An antibody Fv against a Bacillus cereus group nucleotidyltransferase domain-containing protein

A histidine on a strand near the C terminus marks the site considered here on a nucleotidyltransferase domain-containing protein from the Bacillus cereus group. Hydrophobic residues precede it, a short polar tail follows it, and the N-terminal helix forms another part of the same surface. All structures and outcomes below are model predictions, and experiments might show different effects on binding.

Target sequence: MNEKAQKELHTLVKQITNTNQEVVKVILFGSYAYGSPNEDSDFDLCVLVNDTVENVREIRKQIHLSVYEIMETPIDLMVYQVSKFKARASNVVTLEYKIDKEGVVLHGEQ

Starting Fv: VH: EVQLVESGGGLVQPGGSLRLSCAASGFTDYFYAEHWVRQAPGKGLEWVAAILIVSDETYYADSVKGRFTISADTSKNTAYLQMNSLRAEDTAVYYCSRGNLLTGTFVWGQGTLVTVSS VL: DIQMTQSPSSLSASVGDRVTITCRASQDIVYRLAWYQQKPGKAPKLLIYSATTLQSGVPSRFSGSRSGTDFTLTISSLQPEDFATYYCQQYYSARLTFGQGTKVEIK

Modelled complex:
Amino acid sequence: MNEKAQKELHTLVKQITNTNQEVVKVILFGSYAYGSPNEDSDFDLCVLVNDTVENVREIRKQIHLSVYEIMETPIDLMVYQVSKFKARASNVVTLEYKIDKEGVVLHGEQ
Amino acid sequence: EVQLVESGGGLVQPGGSLRLSCAASGFTDYFYAEHWVRQAPGKGLEWVAAILIVSDETYYADSVKGRFTISADTSKNTAYLQMNSLRAEDTAVYYCSRGNLLTGTFVWGQGTLVTVSS
Amino acid sequence: DIQMTQSPSSLSASVGDRVTITCRASQDIVYRLAWYQQKPGKAPKLLIYSATTLQSGVPSRFSGSRSGTDFTLTISSLQPEDFATYYCQQYYSARLTFGQGTKVEIK
């Protein structure tokens, strides 16, 4: 990952976590985490939120809006309550399993 | 290639304070955790504190929580450990180490000795 | 915290022997385990990361393996310069933990 992408991700993670207090973990996955990204690659972010969040789709929208003005690289944003993510990640054939085991944690304790 | 150099160690009385520095030479990015790890004379390695640079989150061992503060100044490529209310059991060689979050590799400094004694 | 139980605490071996050191993690840490060599008065030197990947410049007689939460460092043919203390370290959590260390002495 080049320096420009690293600085952009740093700024994104700081914005997400500073403006969305319900966020407990941010995990990078996809080509920037384990692959060979190119100039057209999206940032793939998995964001875990407190289980008290009622409407995950609304919080996903709020997170996206919080970074819209500062992002240059498109993001692919997956948002879960912590318990729902853990339930899906317990099955070895899921994307969530791979994210949990191999993703790069950018915020929150692993 | 990153090289780490610790400084600020020395002799201090119990209850005193010291500030350790970890200066990095070479390229700095945001995808690392900076750690302090200590080794008391004749003992094993004990993790002390961490800062996750990308998010500025900090973590502390229970033995130092409330007394030590880790910080980083990315503009100076330097991390710090502020050690307050020092105790005899804090006597150790203190290493800084950087863990690369993408590769899983760690780079270590040479260590700086802290001696807490009357 | 994730506990790393390392064994043995010490061993004596002859040049040419196969040496095996083990660590057990108290929970699943995937492949996020490193092995270090430390000589007196020196900082730890990274030998293996990601449980099985040899660090650049480390002799091929060193290898690592994983079976679940059990991890092994193997020295296939012990050399005189391998006299040192060895540590495992998990980095699954930002709260790093280390095994207690294994002192390898040459007979």

Residues are numbered sequentially along each chain, not by an antibody numbering scheme. In the starting model, heavy-chain CDR-H1 lies against the target helix around Gln6, while CDR-H2 reaches both His10 and Lys14 of that helix and the stretch from Leu106 to Glu109, which includes the strand histidine, His107. CDR-H3 touches target Met1 and Val104, and the light chain meets target Lys101 to Gly103 and the tail. Each candidate is built from and compared with the incumbent, the best design so far, which is initially the starting Fv.

(1) Changing heavy-chain Asp29 to Ile is predicted to be deleterious. In the incumbent, this CDR-H1 aspartate rests against target Gln6. The candidate yields no reliable pose, so the contacts of the isoleucine cannot be assessed. A branched hydrocarbon may be a poor substitute for a small polar group next to the glutamine amide. Asp29 is retained.

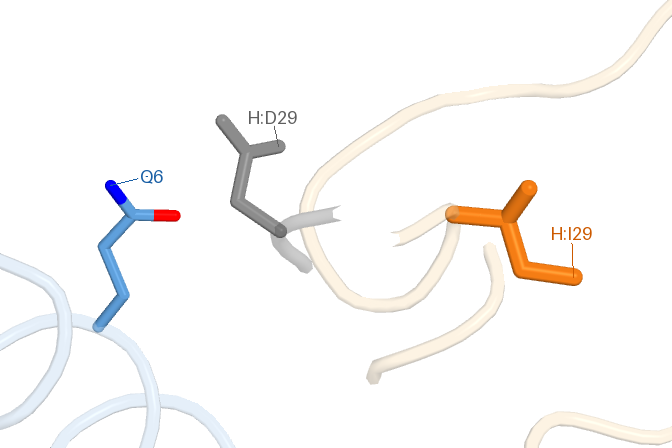
Heavy-chain Asp29 to Ile beside target Gln6, with the candidate laid onto the earlier pose (old side chain gray, new side chain orange, target residues blue). These views use one predicted model apiece and draw its polar contacts as dashes; the description keeps to bonds found in a majority of the models.

(2) With heavy-chain Ser55 changed to Leu, the candidate is inferior by the score. The CDR-H2 serine hydrogen-bonds to the backbone of target Leu106 and lies against His107. Leucine has no hydroxyl and needs more room, either of which could explain why the model no longer places the Fv with confidence. The change is dropped.

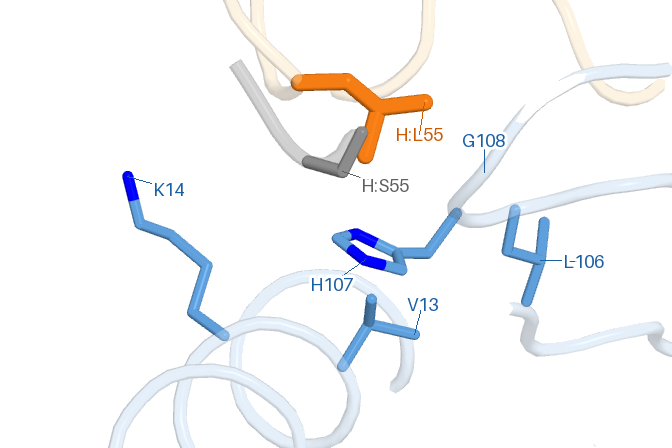
Heavy-chain Ser55 to Leu, shown with target Val13, Lys14, Leu106, His107 and Gly108.

(3) Heavy-chain Phe31 to Val is predicted to be deleterious. The phenyl ring sits among target Met1, Gln6, Leu9 and Leu106, a largely hydrophobic patch that joins the N-terminal helix to the strand. No dependable pose emerges with valine. In this background the shorter side chain probably leaves the patch underfilled, and the starting Fv remains the incumbent.

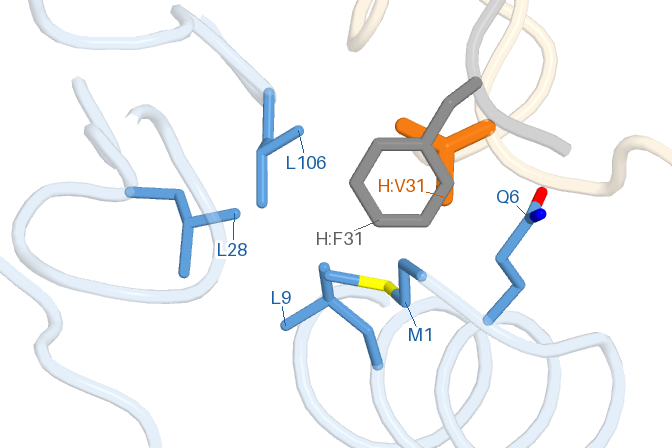
Heavy-chain Phe31 to Val, shown with target Met1, Gln6, Leu9, Leu28 and Leu106.

(4) A candidate combining heavy-chain Phe31 to Lys with light-chain Arg32 to Phe is inferior by the score. The first change puts a charge where the ring met the hydrophobic patch. The second removes a CDR-L1 guanidinium group that hydrogen-bonds to the backbone of target Lys101, Glu102 and Gly103, a role phenylalanine cannot fill. Either could be costly, but the pose is uncertain and their effects cannot be separated. Neither is kept.

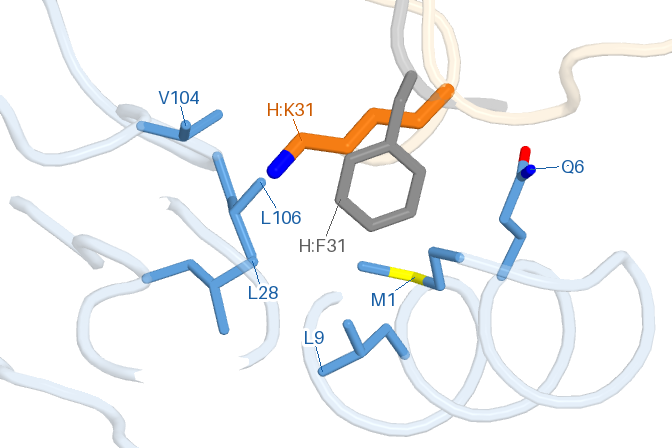
Heavy-chain Phe31 to Lys, with the candidate laid onto the earlier pose near target Met1, Gln6, Leu9, Leu28, Val104 and Leu106.

(5) The change of heavy-chain Leu102 to Tyr is predicted to be deleterious. This CDR-H3 leucine makes nonpolar contact with target Met1 and Val104. The tyrosine candidate has no trustworthy placement, so it is only an inference that a longer, rigid ring with a polar tip fits this spot less well. Leu102 stays.

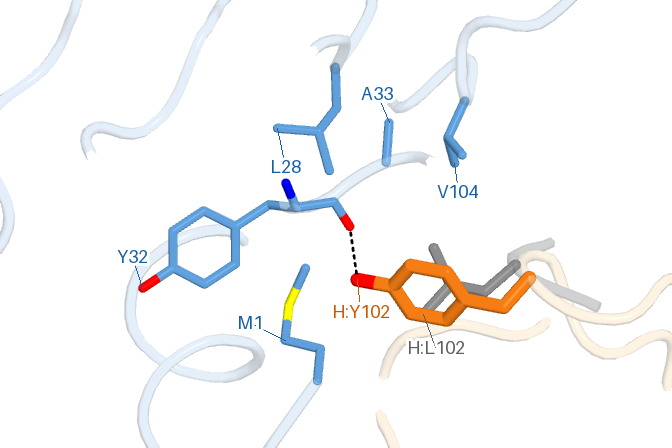
Heavy-chain Leu102 to Tyr, shown with target Met1, Leu28, Tyr32, Ala33 and Val104.

(6) Heavy-chain Glu57 to Asp gives a candidate that is far superior by the score. The CDR-H2 glutamate lies against target His107 and hydrogen-bonds to the backbone of Gly108. Aspartate preserves these interactions and adds a hydrogen bond to His107 itself. Elsewhere, heavy-chain Phe31 now reaches target Leu28, and heavy-chain Leu52 meets target Leu106. The charge is unchanged, so the gain probably comes from geometry: with one methylene fewer, the carboxylate is less mobile and may let the loop sit closer to the strand. This candidate becomes the incumbent.

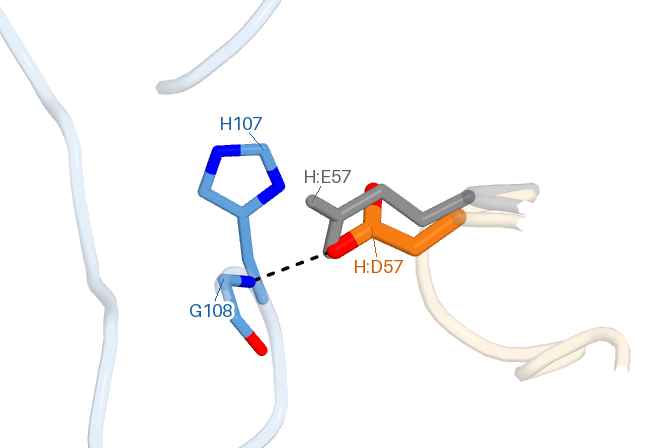
Heavy-chain Glu57 to Asp, shown with target His107 and Gly108.

(7) Together, heavy-chain Asp57 to Pro and light-chain Val30 to Trp are predicted to be deleterious. Proline lacks the carboxylate and makes no persistent contact with the target. The tryptophan keeps the valine's contact with target Lys101 and extends to Glu102. Heavy-chain Ser55 picks up a hydrogen bond to target His107, but heavy-chain Phe31 trades target Met1 and Leu28 for His10 and Val13, and heavy-chain Leu52 leaves target Leu106. Losing the aspartate is a plausible cause, although the tryptophan is not tested alone. Both changes are discarded.

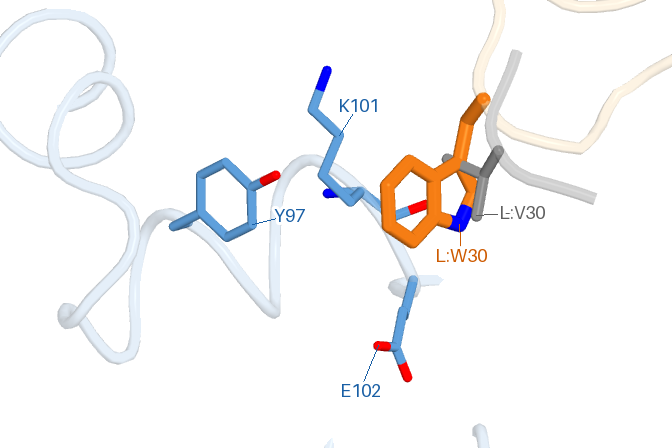
Light-chain Val30 to Trp, shown with target Tyr97, Lys101 and Glu102.

(8) Pairing heavy-chain Tyr30 to Asp with light-chain Tyr92 to Trp is inferior by the score. Heavy-chain Tyr30 lies along the target helix over Gln6, Lys7 and His10, and aspartate retains only the main-chain hydrogen bond to Gln6. In CDR-L3, tryptophan still touches target Gln110 and also meets Lys101, but loses the tyrosine's hydrogen bonds to Gln110 and the backbone of Asp100. Heavy-chain Leu52 again parts from target Leu106. Either substitution could account for the decline, and both tyrosines are retained.

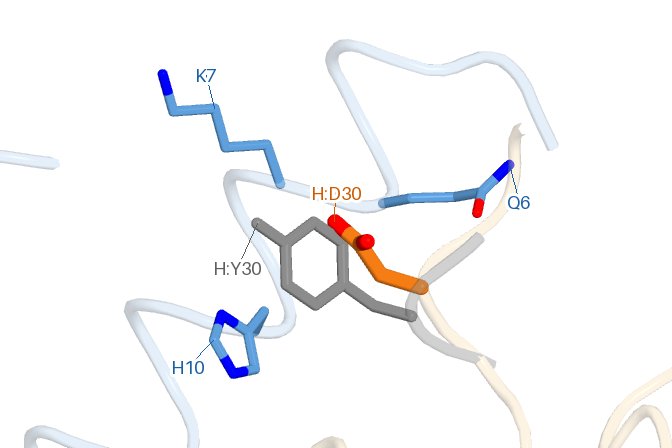
Heavy-chain Tyr30 to Asp, shown with target Gln6, Lys7 and His10.

(9) Heavy-chain Phe31 to Val together with heavy-chain Leu52 to Arg is predicted to be beneficial. Valine gives up the ring's contacts with target Met1, Leu9, Leu28 and Leu106, staying against Gln6 and hydrogen-bonding to it through the main chain. Arginine keeps the leucine's contact with target Leu106, extends over Val105, and hydrogen-bonds to the backbone of Val105 and Gly108. Its aliphatic stem and donor-rich tip suit a strand offering both hydrophobic side chains and carbonyl groups. Heavy-chain Leu102 replaces Leu101 in packing against target Val104, and light-chain Tyr31 reaches target Glu102. Since Val31 alone is unfavorable in candidate 3, the arginine may compensate for it or use the space it frees. That comparison lacks Asp57, however, and Arg52 is never tested alone, so the credit belongs to the pair. Both changes enter the incumbent.

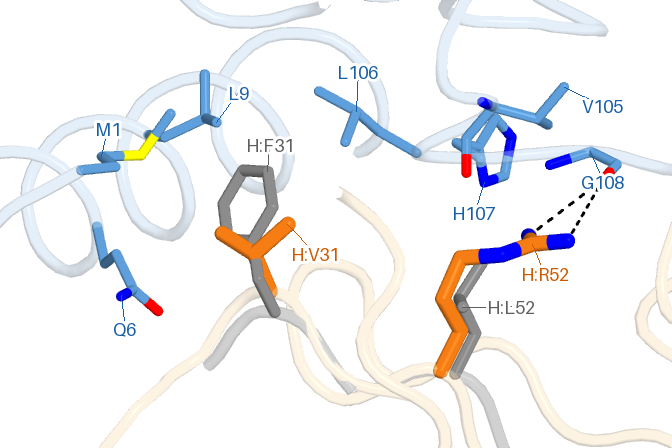
Heavy-chain Phe31 to Val and Leu52 to Arg, shown with target Met1, Gln6, Leu9, Val105, Leu106, His107 and Gly108.

(10) The candidate carrying heavy-chain Asp56 to Asn and heavy-chain Leu101 to Ser is inferior by the score. The salt bridge from Asp56 to target Lys14 becomes a hydrogen bond from a neutral amide. Leu101 only grazes target Val104 and Val105, and serine grazes just Val104. Along the helix, heavy-chain Asp29 loses target Gln6, heavy-chain Tyr30 exchanges target His10 for Glu3, and the main chain of heavy-chain Ile53 bonds to target Lys14. The lost charge pairing is the more evident explanation, but it is not isolated. Neither change is adopted.

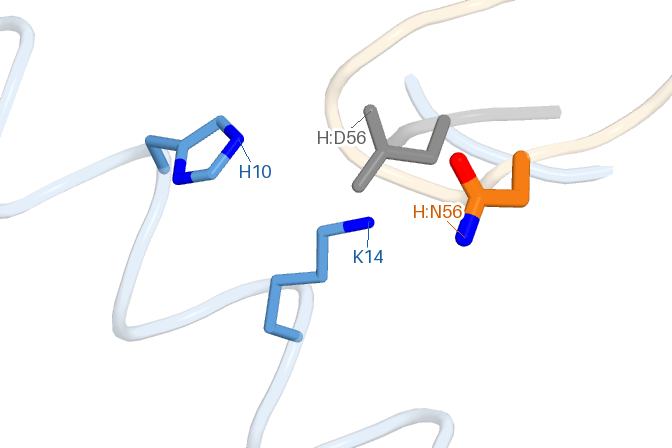
Heavy-chain Asp56 to Asn, shown with target His10 and Lys14.

(11) Heavy-chain Tyr59 to Arg is predicted to be deleterious. Like the tyrosine, arginine hydrogen-bonds to the backbone of target Gly108 and lies against Glu109, and it adds a salt bridge to that glutamate. The helix contacts rearrange as in candidate 10, including the loss of Gln6 by heavy-chain Asp29. The local contacts do not explain the result, though a salt bridge to a probably exposed tail may be worth little. Tyr59 is kept.

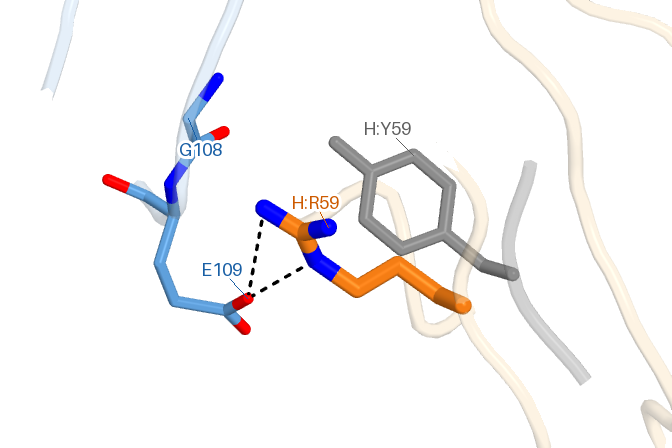
Heavy-chain Tyr59 to Arg, shown with target Gly108 and Glu109.

(12) Changing heavy-chain Asp57 to Trp makes the candidate far inferior by the score. The indole lies against target His107 and Gly108 but forms none of the aspartate's hydrogen bonds to them. Heavy-chain Asp29 loses target Gln6 and heavy-chain Val54 loses its main-chain bond to target His10, while heavy-chain Tyr30 and Val54 gain target Glu3 and Val13, respectively. Taken with the glutamate and proline candidates, this suggests that position 57 depends on a short, well-placed polar group for which bulk is no substitute. Asp57 remains.

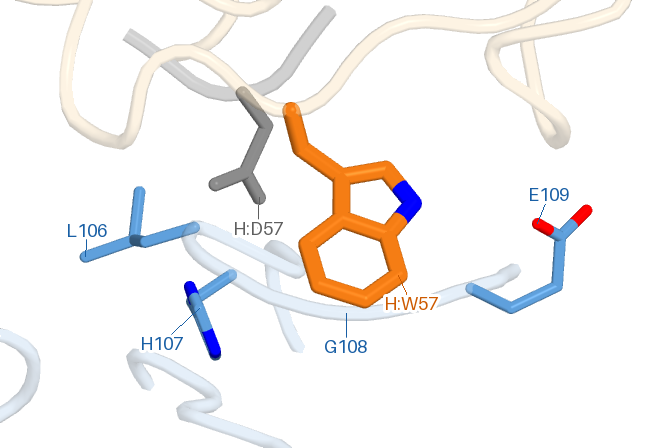
Heavy-chain Asp57 to Trp, shown with target Leu106, His107, Gly108 and Glu109.

(13) Heavy-chain Val31 to Ser is predicted to be strongly deleterious. Serine holds no stable contact where valine engaged target Gln6, and the Fv shifts on the target. Heavy-chain Asp29 loses target Gln6 and heavy-chain Tyr30 loses target Lys7. New hydrogen bonds, from heavy-chain Asp56 to target His10 and from light-chain Arg32 to the backbone of target Lys101, do not make up the difference. Even with Arg52 present, position 31 seems to need some nonpolar bulk to seat CDR-H1 on the helix. The incumbent keeps valine.

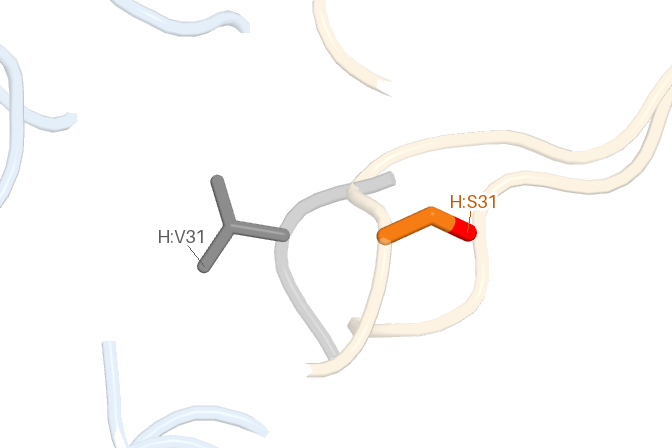
Heavy-chain Val31 to Ser, with the old binder laid onto the new pose and no target residue near enough to be drawn.

(14) Heavy-chain Val54 to Ile is predicted to be neutral. Both side chains rest on target Leu9, His10 and Leu106, between the helix and the strand, although the main-chain hydrogen bond to His10 is absent with isoleucine. The site apparently accommodates an extra carbon without net benefit, and Val54 stays.

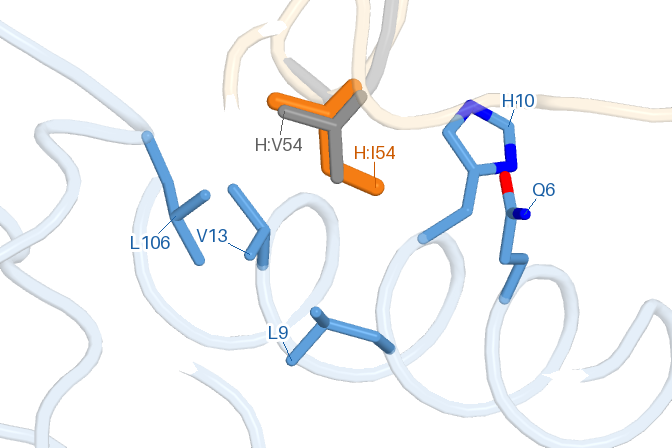
Heavy-chain Val54 to Ile, shown with target Gln6, Leu9, His10, Val13 and Leu106.

(15) With heavy-chain Ser55 changed to Phe, the candidate is far inferior by the score. The hydroxyl that bonds to the backbone of target Leu106 is removed, and, as with leucine, no credible pose results. The two substitutions suggest that large hydrophobic groups do not suit this position beside target His107, though they do not distinguish crowding from the lost hydrogen bond. Ser55 is retained.

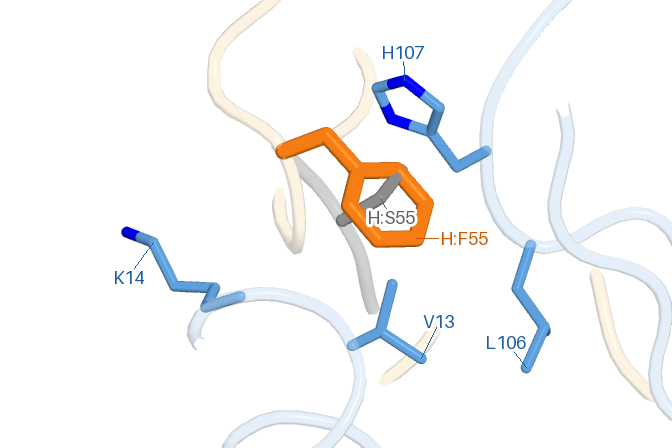
Heavy-chain Ser55 to Phe, shown with target Val13, Lys14, Leu106 and His107.

(16) Light-chain Tyr31 to His leaves the score essentially unchanged. The CDR-L1 tyrosine touches target Glu102, whereas histidine makes no lasting contact, and heavy-chain Val54 loses its main-chain bond to target His10. Both interactions therefore appear to contribute little. The incumbent stands.

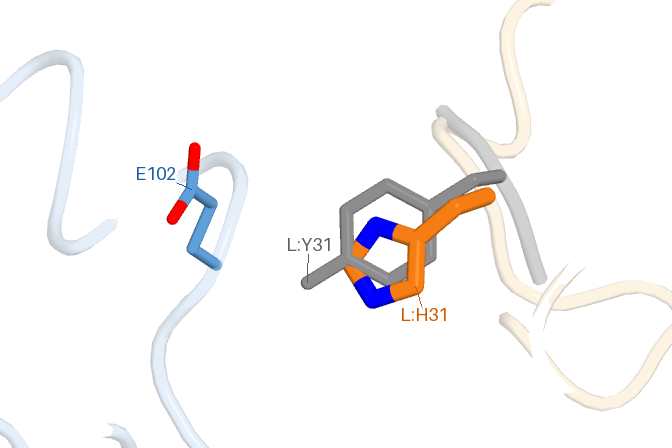
Light-chain Tyr31 to His, shown with target Glu102.

The best design overall is candidate 9, which carries heavy-chain Phe31 to Val, Leu52 to Arg and Glu57 to Asp with the light chain unaltered. It is far superior to the starting Fv by the score, and its interface is modelled with confidence.

Final Fv: VH: EVQLVESGGGLVQPGGSLRLSCAASGFTDYVYAEHWVRQAPGKGLEWVAAIRIVSDDTYYADSVKGRFTISADTSKNTAYLQMNSLRAEDTAVYYCSRGNLLTGTFVWGQGTLVTVSS VL: DIQMTQSPSSLSASVGDRVTITCRASQDIVYRLAWYQQKPGKAPKLLIYSATTLQSGVPSRFSGSRSGTDFTLTISSLQPEDFATYYCQQYYSARLTFGQGTKVEIK

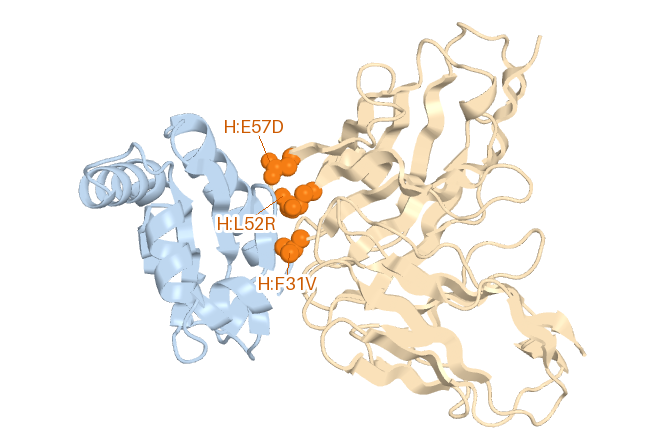
The whole final complex, with the target in pale blue, the Fv in pale orange and the side chains that differ from the start as orange spheres.

For this target, the predictions favor a CDR-H2 that hydrogen-bonds along the stretch from Val105 to Gly108. In the heavy chain, this means a short carboxylate at position 57 for target His107 and Gly108, a small hydroxyl at 55 for the backbone of target Leu106, and arginine at 52, paired with valine at 31, for the backbone of target Val105 and Gly108. Tyrosine is preferred to arginine at heavy-chain position 59.

Against the helix, the favored heavy chain has aspartate at 29 and a nonpolar residue at 31 beside target Gln6, with valine or isoleucine at 54. Leucine at 102 covers target Met1 and Val104. Heavy-chain Tyr30 and Asp56 and light-chain Arg32 and Tyr92 are reasonable to keep, although each is altered only alongside another change, while light-chain position 31 tolerates histidine. The predictions disfavor bulky hydrophobic groups at heavy-chain positions 55 and 57, isoleucine at 29, tyrosine at 102, serine at 31, and shrinking Phe31 as the only change to the starting Fv.